The target was the bacterial large ribosomal subunit protein uL14.

Target sequence: MLKTESIVVVADNTGVKKAKIIRILKSSMARTATIADRVVVAVQEVASTSTIKKGEVSQAMIVRTRKEIARKDGTYVRFGDNAVILMSKDAKGEIKPIGKRIFGPVAKELRDLGYRNITNMAEEVV

Starting nanobody (VHH), numbered sequentially along the chain: QVQLQESGGGLVQAGGSLRLSCAASGYISGILGTGWYRQAPGKEREFVAAIDILGTTNYADSVKGRFTISRDNAKNTVYLQMNSLKPEDTAVYYCAANAVLGDDLERYWGQGTQVTVSS

Structure prediction before any mutation:
């Protein structure tokens, strides 16, 4: 579970390395976010070649969490980090990933929810 | 909708100071961050400074130590204090705010204010 002020890894190829969650975009009462939730982040760390600058604000989606995820078959999964990918609205008004590749695995829940455009970018779906 | 109004630009001698203001109105409760960008003739718009709702500030390397961004929440205004101005700082300065509207993050721009630094 992630909340505002949580520091997350940016797992895409946008050049952003780390970001801080500053807003959770699900219901107005939400205090925590998990896999597939959309958040707003402030960019904290970037590669020297990045076009996205430190301090800029972007929408993101959570793709990995360190906290265990309970699955319907009674098993649990957790990841080695908390990770997001950056998202933006395209010209048609649809929210899409900014990057084209995701480094490392993404949670199976993304596939179960129909985010095949995202899971297809990842090295592995766990 | 968010409206942004910049003020405080003008002509100043090198080494001088200016304070830019960016007053926000409309749907201001959704604003998550406000920043300053600048564009000199023939160049691309570049990041100058930003402050988010948590108070975290960030600066372009070219302005660190000379410019300070701050926010007055009672006035819904973000300031850019520009000290030790150089001719290279001459540009139109734009305020931009990122605000959540419904489920989406939107970006809003002011009209810009001219800053001219003479030698």
């Amino acid at each position: 579970m992630l909340k505002t002020e949580s520091i997350v890894v940016v797992a895409d190829n946008t050049g952003v390395k780390k970001a801080k969650i500053i807003r959770i975009l699900k219901s107005s009462m939400a205090r925590t976010a998990t896999i597939a939730d959309r958040v707003v982040v402030a960019v904290q760390e970037v590669a020297s070649t990045s076009t996205i600058k430190k301090g800029e604000v972007s929408q993101a989606m959570i793709v990995r969490t360190r906290k265990e995820i309970a699955r319907k078959d009674g098993t649990y999964v957790r990841f080695g980090d908390n990770a997001v990918i950056l998202m933006s609205k395209d010209a048609k008004g649809e929210i899409k990933p900014i990057g084209k590749r995701i480094f490392g695995p993404v949670a199976k829940e993304l596939r179960d929810l129909g985010y095949r455009n995202i899971t297809n970018m990842a090295e592995e779906v766990v | 909708q968010v409206q942004l109004q910049e003020s405080g630009g003008g002509l100043v001698q090198a080494g001088g100071s200016l304070r830019l203001s960016c007053a926000a109105s409309g749907y201001i409760s959704g604003i998550l961050g406000t920043g300053w960008y600048r564009q000199a003739p023939g160049k691309e718009r570049e990041f100058v400074a930003a402050i988010d709702i948590l108070g975290t500030t960030n600066y372009a390397d070219s302005v660190k130590g000379r410019f300070t961004i701050s926010r007055d929440n009672a006035k819904n205004t973000v300031y850019l204090q520009m000290n030790s101005l150089k001719p290279e700082d001459t540009a139109v300065y734009y305020c931009a705010a990122n605000a959540v509207l419904g489920d989406d993050l939107e970006r809003y721009w002011g009209q810009g204010t001219q800053v001219t630094v003479s030698s």

All structures here were computed rather than measured, so read every effect on binding as a prediction.

## Candidate 1: I28T and D103Y

Together, I28T and D103Y were predicted to favor binding. In CDR3, Y103 kept the aspartate's backbone hydrogen bond to target R38 and added packing against target L25 and K26. CDR1 position 28 made no lasting contact before or after. The aromatic ring therefore seemed the likelier contributor, although neither substitution was tested alone. Both were carried forward into the parent, the best design so far.

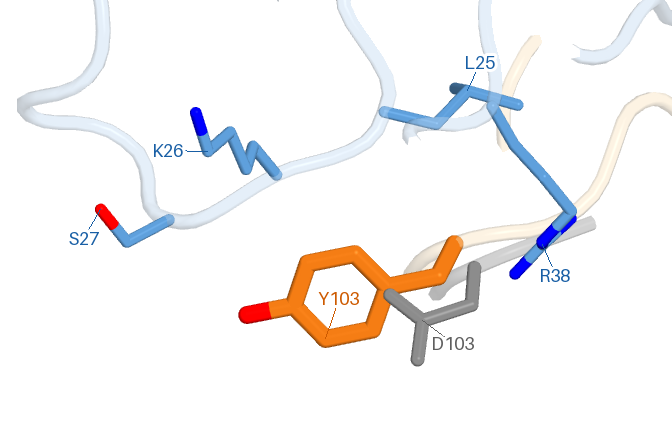
D103Y with target L25, K26, S27 and R38, showing the old side chain in gray, the new in orange and target residues in blue. Each close-up shows one of several predicted models, with close polar atoms joined by dashes; the text counts only contacts that most of the models share.

## Candidate 2: D52N

With D52N, the nanobody likely ranked above the parent in predicted binding. D52 in CDR2 had only grazed target A42, whereas N52 lay against target G55 and hydrogen-bonded to its backbone. An amide can donate a hydrogen bond where a carboxylate cannot, which may explain the gain. Binder T56 also picked up contacts with target K54 and G55. This became the parent.

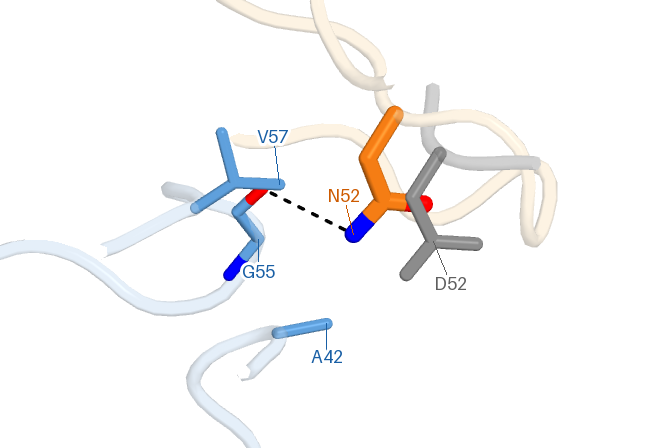
D52N beside target A42, G55 and V57.

## Candidate 3: L54Q

The modeled interface with L54Q was likely worse than the parent's. This CDR2 position still touched target I22 and gained a hydrogen bond to target E5, while binder N52 lost its packing on target G55. The extra bond apparently did not make up for placing a polar amide beside a hydrophobic side chain. L54 stayed.

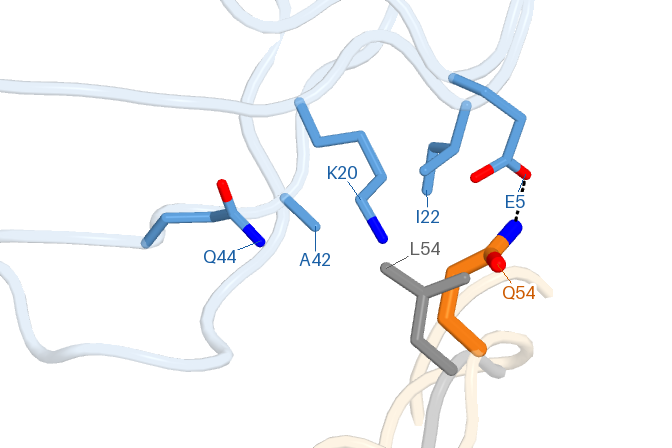
L54Q among target E5, K20, I22, A42 and Q44.

## Candidate 4: T57R and V100W

In predicted binding, T57R with V100W made the nanobody far inferior to the parent. T57 in CDR2 had only brushed target K54, and V100 in CDR3 had rested on target L25. The variant could not be placed reliably on the target, so there were no new contacts to show which larger side chain was responsible. Neither was kept.

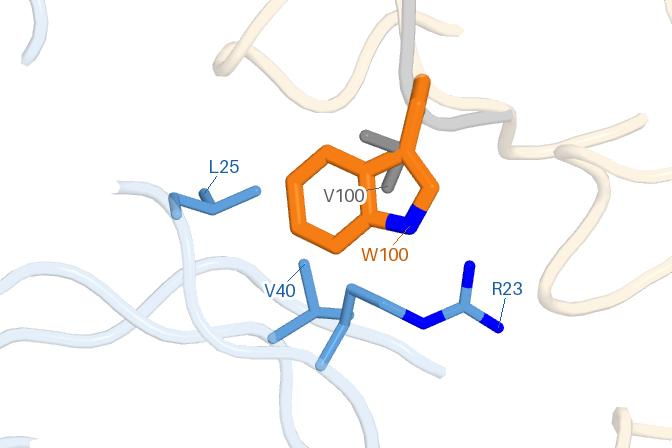
V100W laid onto the parent's pose, with target R23, L25 and V40.

## Candidate 5: L105V

Against the parent, L105V lost heavily on predicted binding. L105 in CDR3 had nestled against target V40, S58 and Q59, and the variant had no dependable pose. Valine is also hydrophobic, but it is shorter and branches closer to the backbone, so reach and shape probably mattered here. Leucine was retained.

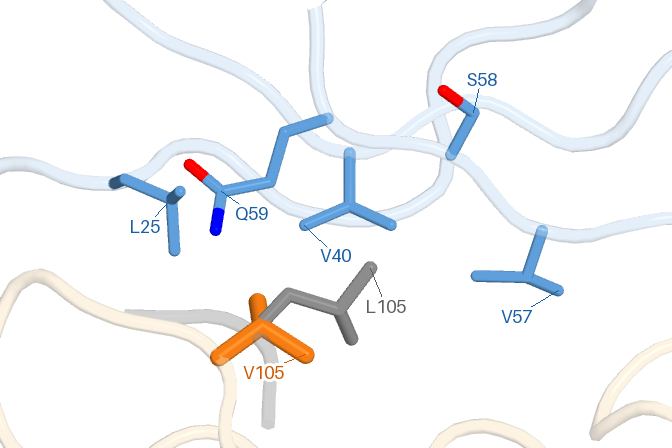
L105V with target L25, V40, V57, S58 and Q59.

## Candidate 6: L32D and T56Q

The pairing of L32D and T56Q was computed to be strongly unfavorable. L32 in CDR1 had covered target I22, R23 and V40, while T56 in CDR2 had met target K54 and G55. No trustworthy complex emerged. Burying a carboxylate against two hydrophobic side chains was a plausible cause, but T56Q could have contributed. Both were dropped.

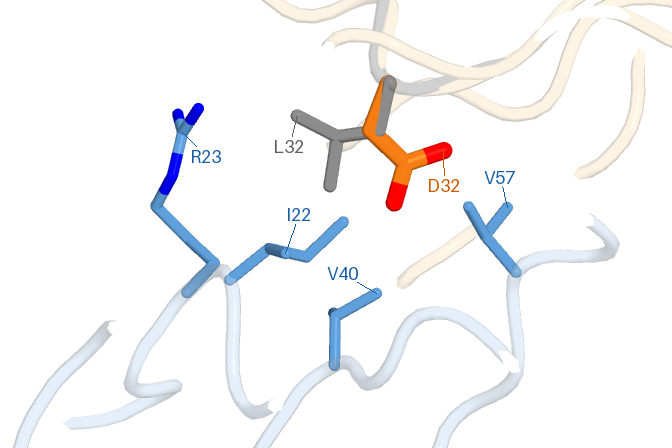
L32D laid onto the parent's pose, with target I22, R23, V40 and V57.

## Candidate 7: N52Y

With N52Y, the design was expected to rank below the parent as a binder. Tyrosine preserved the hydrogen bond to the target's G55 backbone and reached target I22, A42 and V57. However, the pose shifted, and binder L32 and L54 both came off target I22. The ring seemed to win its contacts at its neighbors' expense, and N52 stayed.

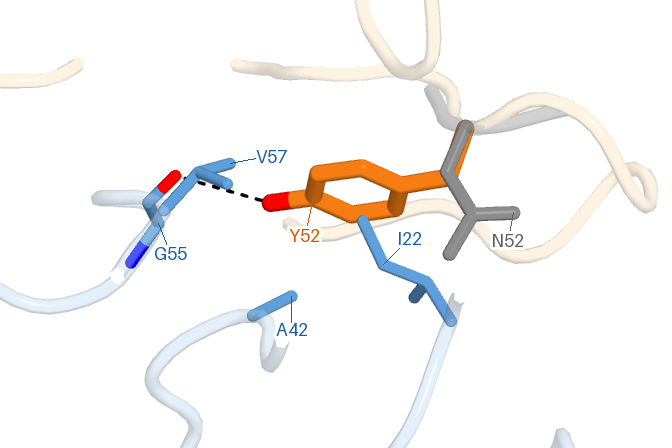
N52Y with the parent laid onto the new pose, beside target I22, A42, G55 and V57.

## Candidate 8: L54W

The modeled interface with L54W was likely about as good as the parent's. Leucine had touched target I22, and tryptophan spread over target E5, K20 and A42 as well. Binder Y37 gained a hydrogen bond to target E56, but binder N52 and N58 lost packing on target G55 and K53, respectively. These changes may have canceled out. The position appeared to have room for a large hydrophobic group, but the parent kept L54.

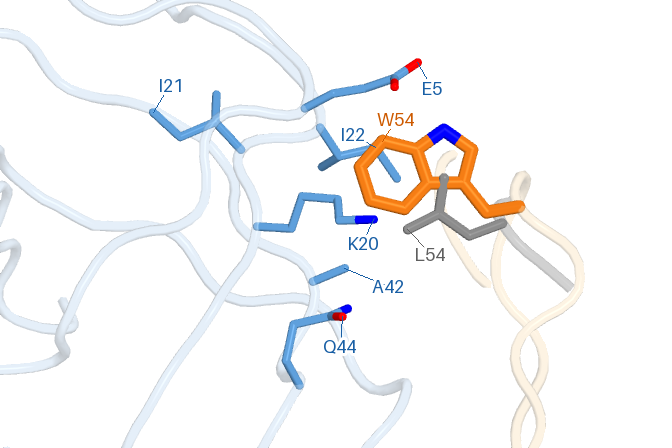
L54W among target E5, K20, I21, I22, A42 and Q44.

## Candidate 9: V100W

On its own, V100W left the nanobody far inferior to the parent in predicted binding. Valine's contact with target L25 gave way to a complex with no reliable arrangement, suggesting that the indole did not fit. This substitution was enough to account for candidate 4, though that did not show T57R to be harmless. V100 remained.

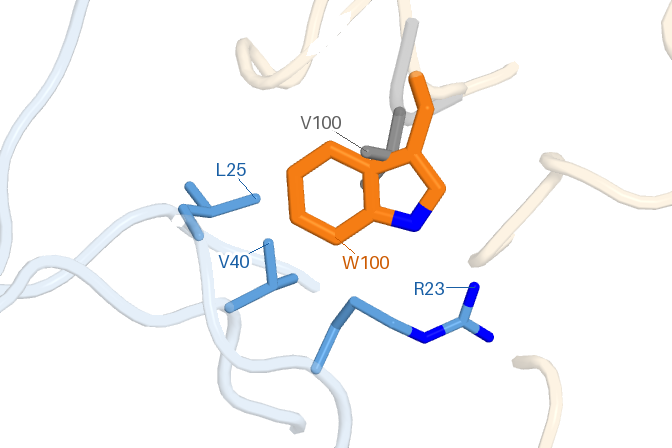
V100W laid onto the parent's pose, near target R23, L25 and V40.

## Candidate 10: L32D and N52S

L32D with N52S was predicted to lose to the parent by a wide margin. The pair replaced both the leucine lying on target I22, R23 and V40 and the asparagine bonded to target G55, and no credible pose resulted. L32D had now appeared in two severe losses, which strengthened the suspicion against it without isolating it. The parent was unchanged.

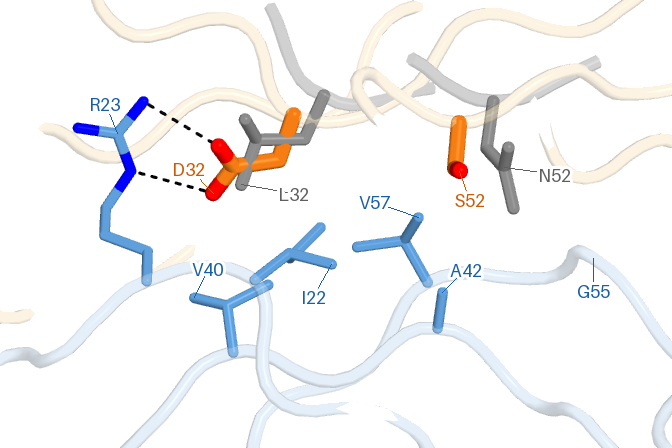
L32D and N52S with target I22, R23, V40, A42, G55 and V57.

## Candidate 11: V100F

The computed effect of V100F on binding was strongly unfavorable. The nanobody adopted a different pose, with F100 against target N13, G99 and K100 instead of target L25. Taken with V100W, this suggested that the original site could hold a compact side chain but not an aromatic ring. Valine was kept.

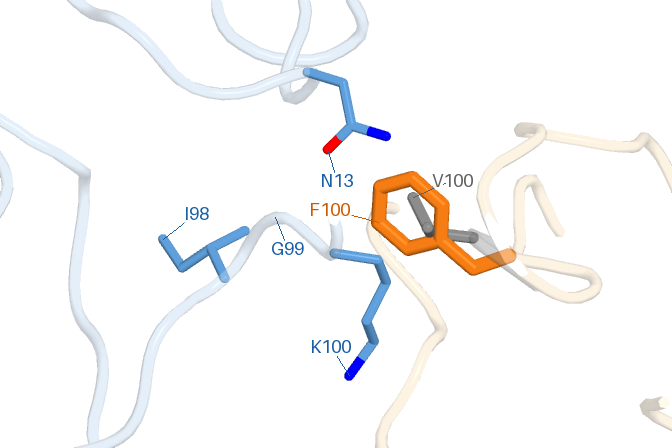
V100F with the parent laid onto the new pose, beside target N13, I98, G99 and K100.

## Candidate 12: N58G

With N58G, the nanobody ranked far above the parent in predicted binding. N58 in CDR2 had leaned on target K53 and K54, whereas glycine only skimmed target K54 and G55. The gains came elsewhere: framework Y37 hydrogen-bonded to target E56, framework F47 packed against that same glutamate, and binder A50 met target G55. Removing the side chain probably let this stretch of the target settle closer to the nanobody. This became the parent.

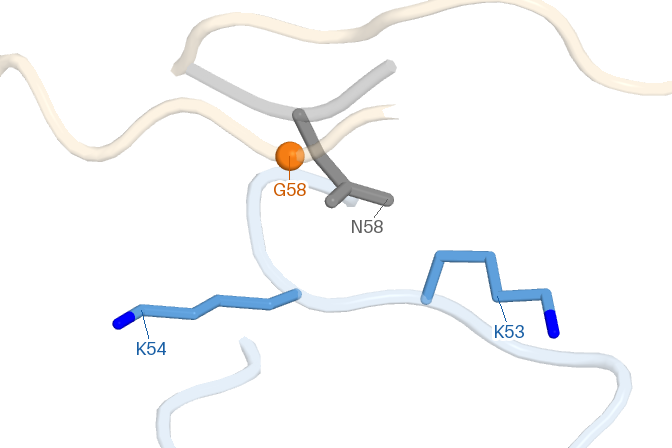
N58G next to target K53 and K54.

## Candidate 13: G58Y and Y103D

The modeled interface with G58Y and Y103D was likely much worse than the parent's. Y58 contacted target K54 and G55 and hydrogen-bonded to target Q44, but binder Y37 and F47 lost hold of target E56. D103 traded packing on target K26 and S27 for a salt bridge to target R38 and another backbone hydrogen bond, to target Q59. Renewed bulk at 58, the missing ring at 103, or both could have outweighed those additions. Neither was adopted.

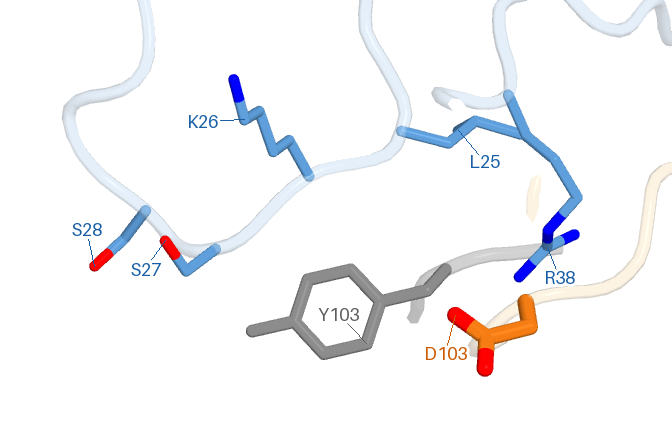
Y103D with target L25, K26, S27, S28 and R38.

## Candidate 14: G58V

In modeled binding, G58V made the nanobody far inferior to the parent. Valine touched target K53, but the contacts that had arrived with glycine disappeared: binder Y37 and F47 with target E56, and binder A50 with target G55. This reversal supported the idea that even a modest side chain here propped the surfaces apart. G58 stayed.

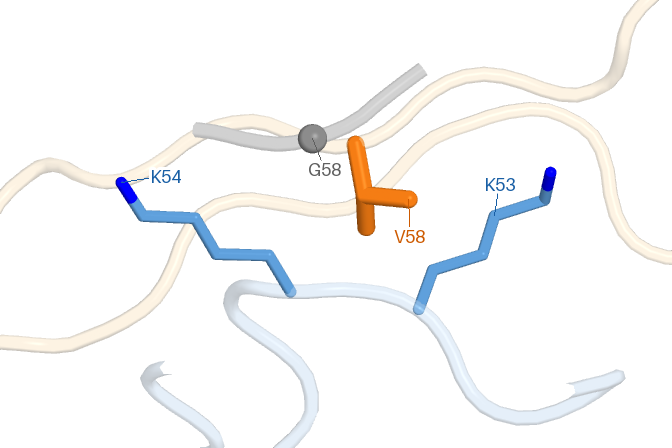
G58V next to target K53 and K54.

## Candidate 15: G33Y and L105D

Against the parent, G33Y with L105D lost badly on predicted binding. G33 in CDR1 had hardly reached target V57, while tyrosine packed against both it and target E56. D105 stayed on target V40 and Q59 and hydrogen-bonded to the latter, but lost target S58. Binder A50 and I53 also came away from target E56 and I22, respectively. A charge beside target V40 was probably costly, though crowding by Y33 could not be excluded. Both were discarded.

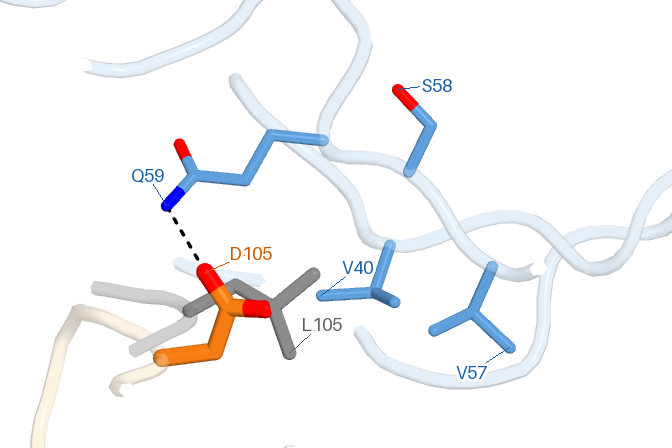
L105D with target V40, V57, S58 and Q59.

## Candidate 16: N52I and Y103E

Combining N52I and Y103E was predicted to be unfavorable. I52 touched target A42, but its side chain could not supply asparagine's hydrogen bond to target G55. E103 held the backbone bond to target R38 while giving up tyrosine's packing on target K26 and S27. Either loss could have explained the decline, and the parent stood.

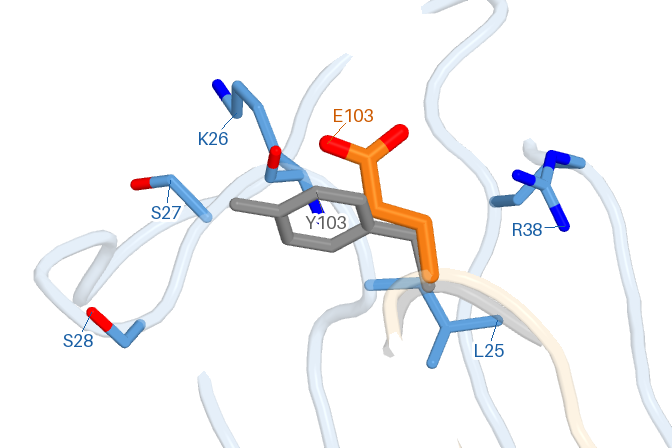
Y103E with target L25, K26, S27, S28 and R38.

## The resulting design

The best design overall was candidate 12, which carried I28T, D52N, N58G and D103Y and was predicted to bind far better than the starting nanobody.

Final sequence: QVQLQESGGGLVQAGGSLRLSCAASGYTSGILGTGWYRQAPGKEREFVAAINILGTTGYADSVKGRFTISRDNAKNTVYLQMNSLKPEDTAVYYCAANAVLGYDLERYWGQGTQVTVSS

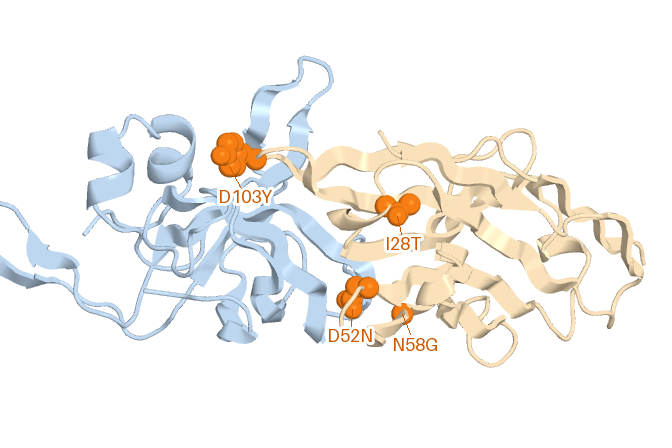
The final complex, with the target in pale blue, the binder in pale orange and side chains that differ from the start as orange spheres.

## What the predictions favored

The predictions favored hydrophobic binder residues over the target's I22, L25, V40 and A42. That meant leucine at binder positions 32 and 105, a compact valine at 100, and leucine or tryptophan at the more forgiving 54.

Along target K53 to E56, they favored a close approach. Binder N52 supplied an amide for the target's G55 backbone, and glycine at binder position 58 apparently made room for framework Y37 and F47 to engage target E56. In CDR3, the preferred design placed aromatic Y103 against target K26 and S27, with its backbone bonded to target R38. The binder's acidic D104 paired with target R38 and K89, and its E106 with target K89, although neither acid was varied.

The binder substitutions to avoid were aromatics at 100, a shorter side chain at 105, glutamine at 54, tyrosine at 52 and added bulk at 58. Acidic residues at 32, 103 and 105 also looked unfavorable, but that evidence came only from paired substitutions. Extra contacts at one position generally brought no predicted benefit when neighboring residues lost theirs.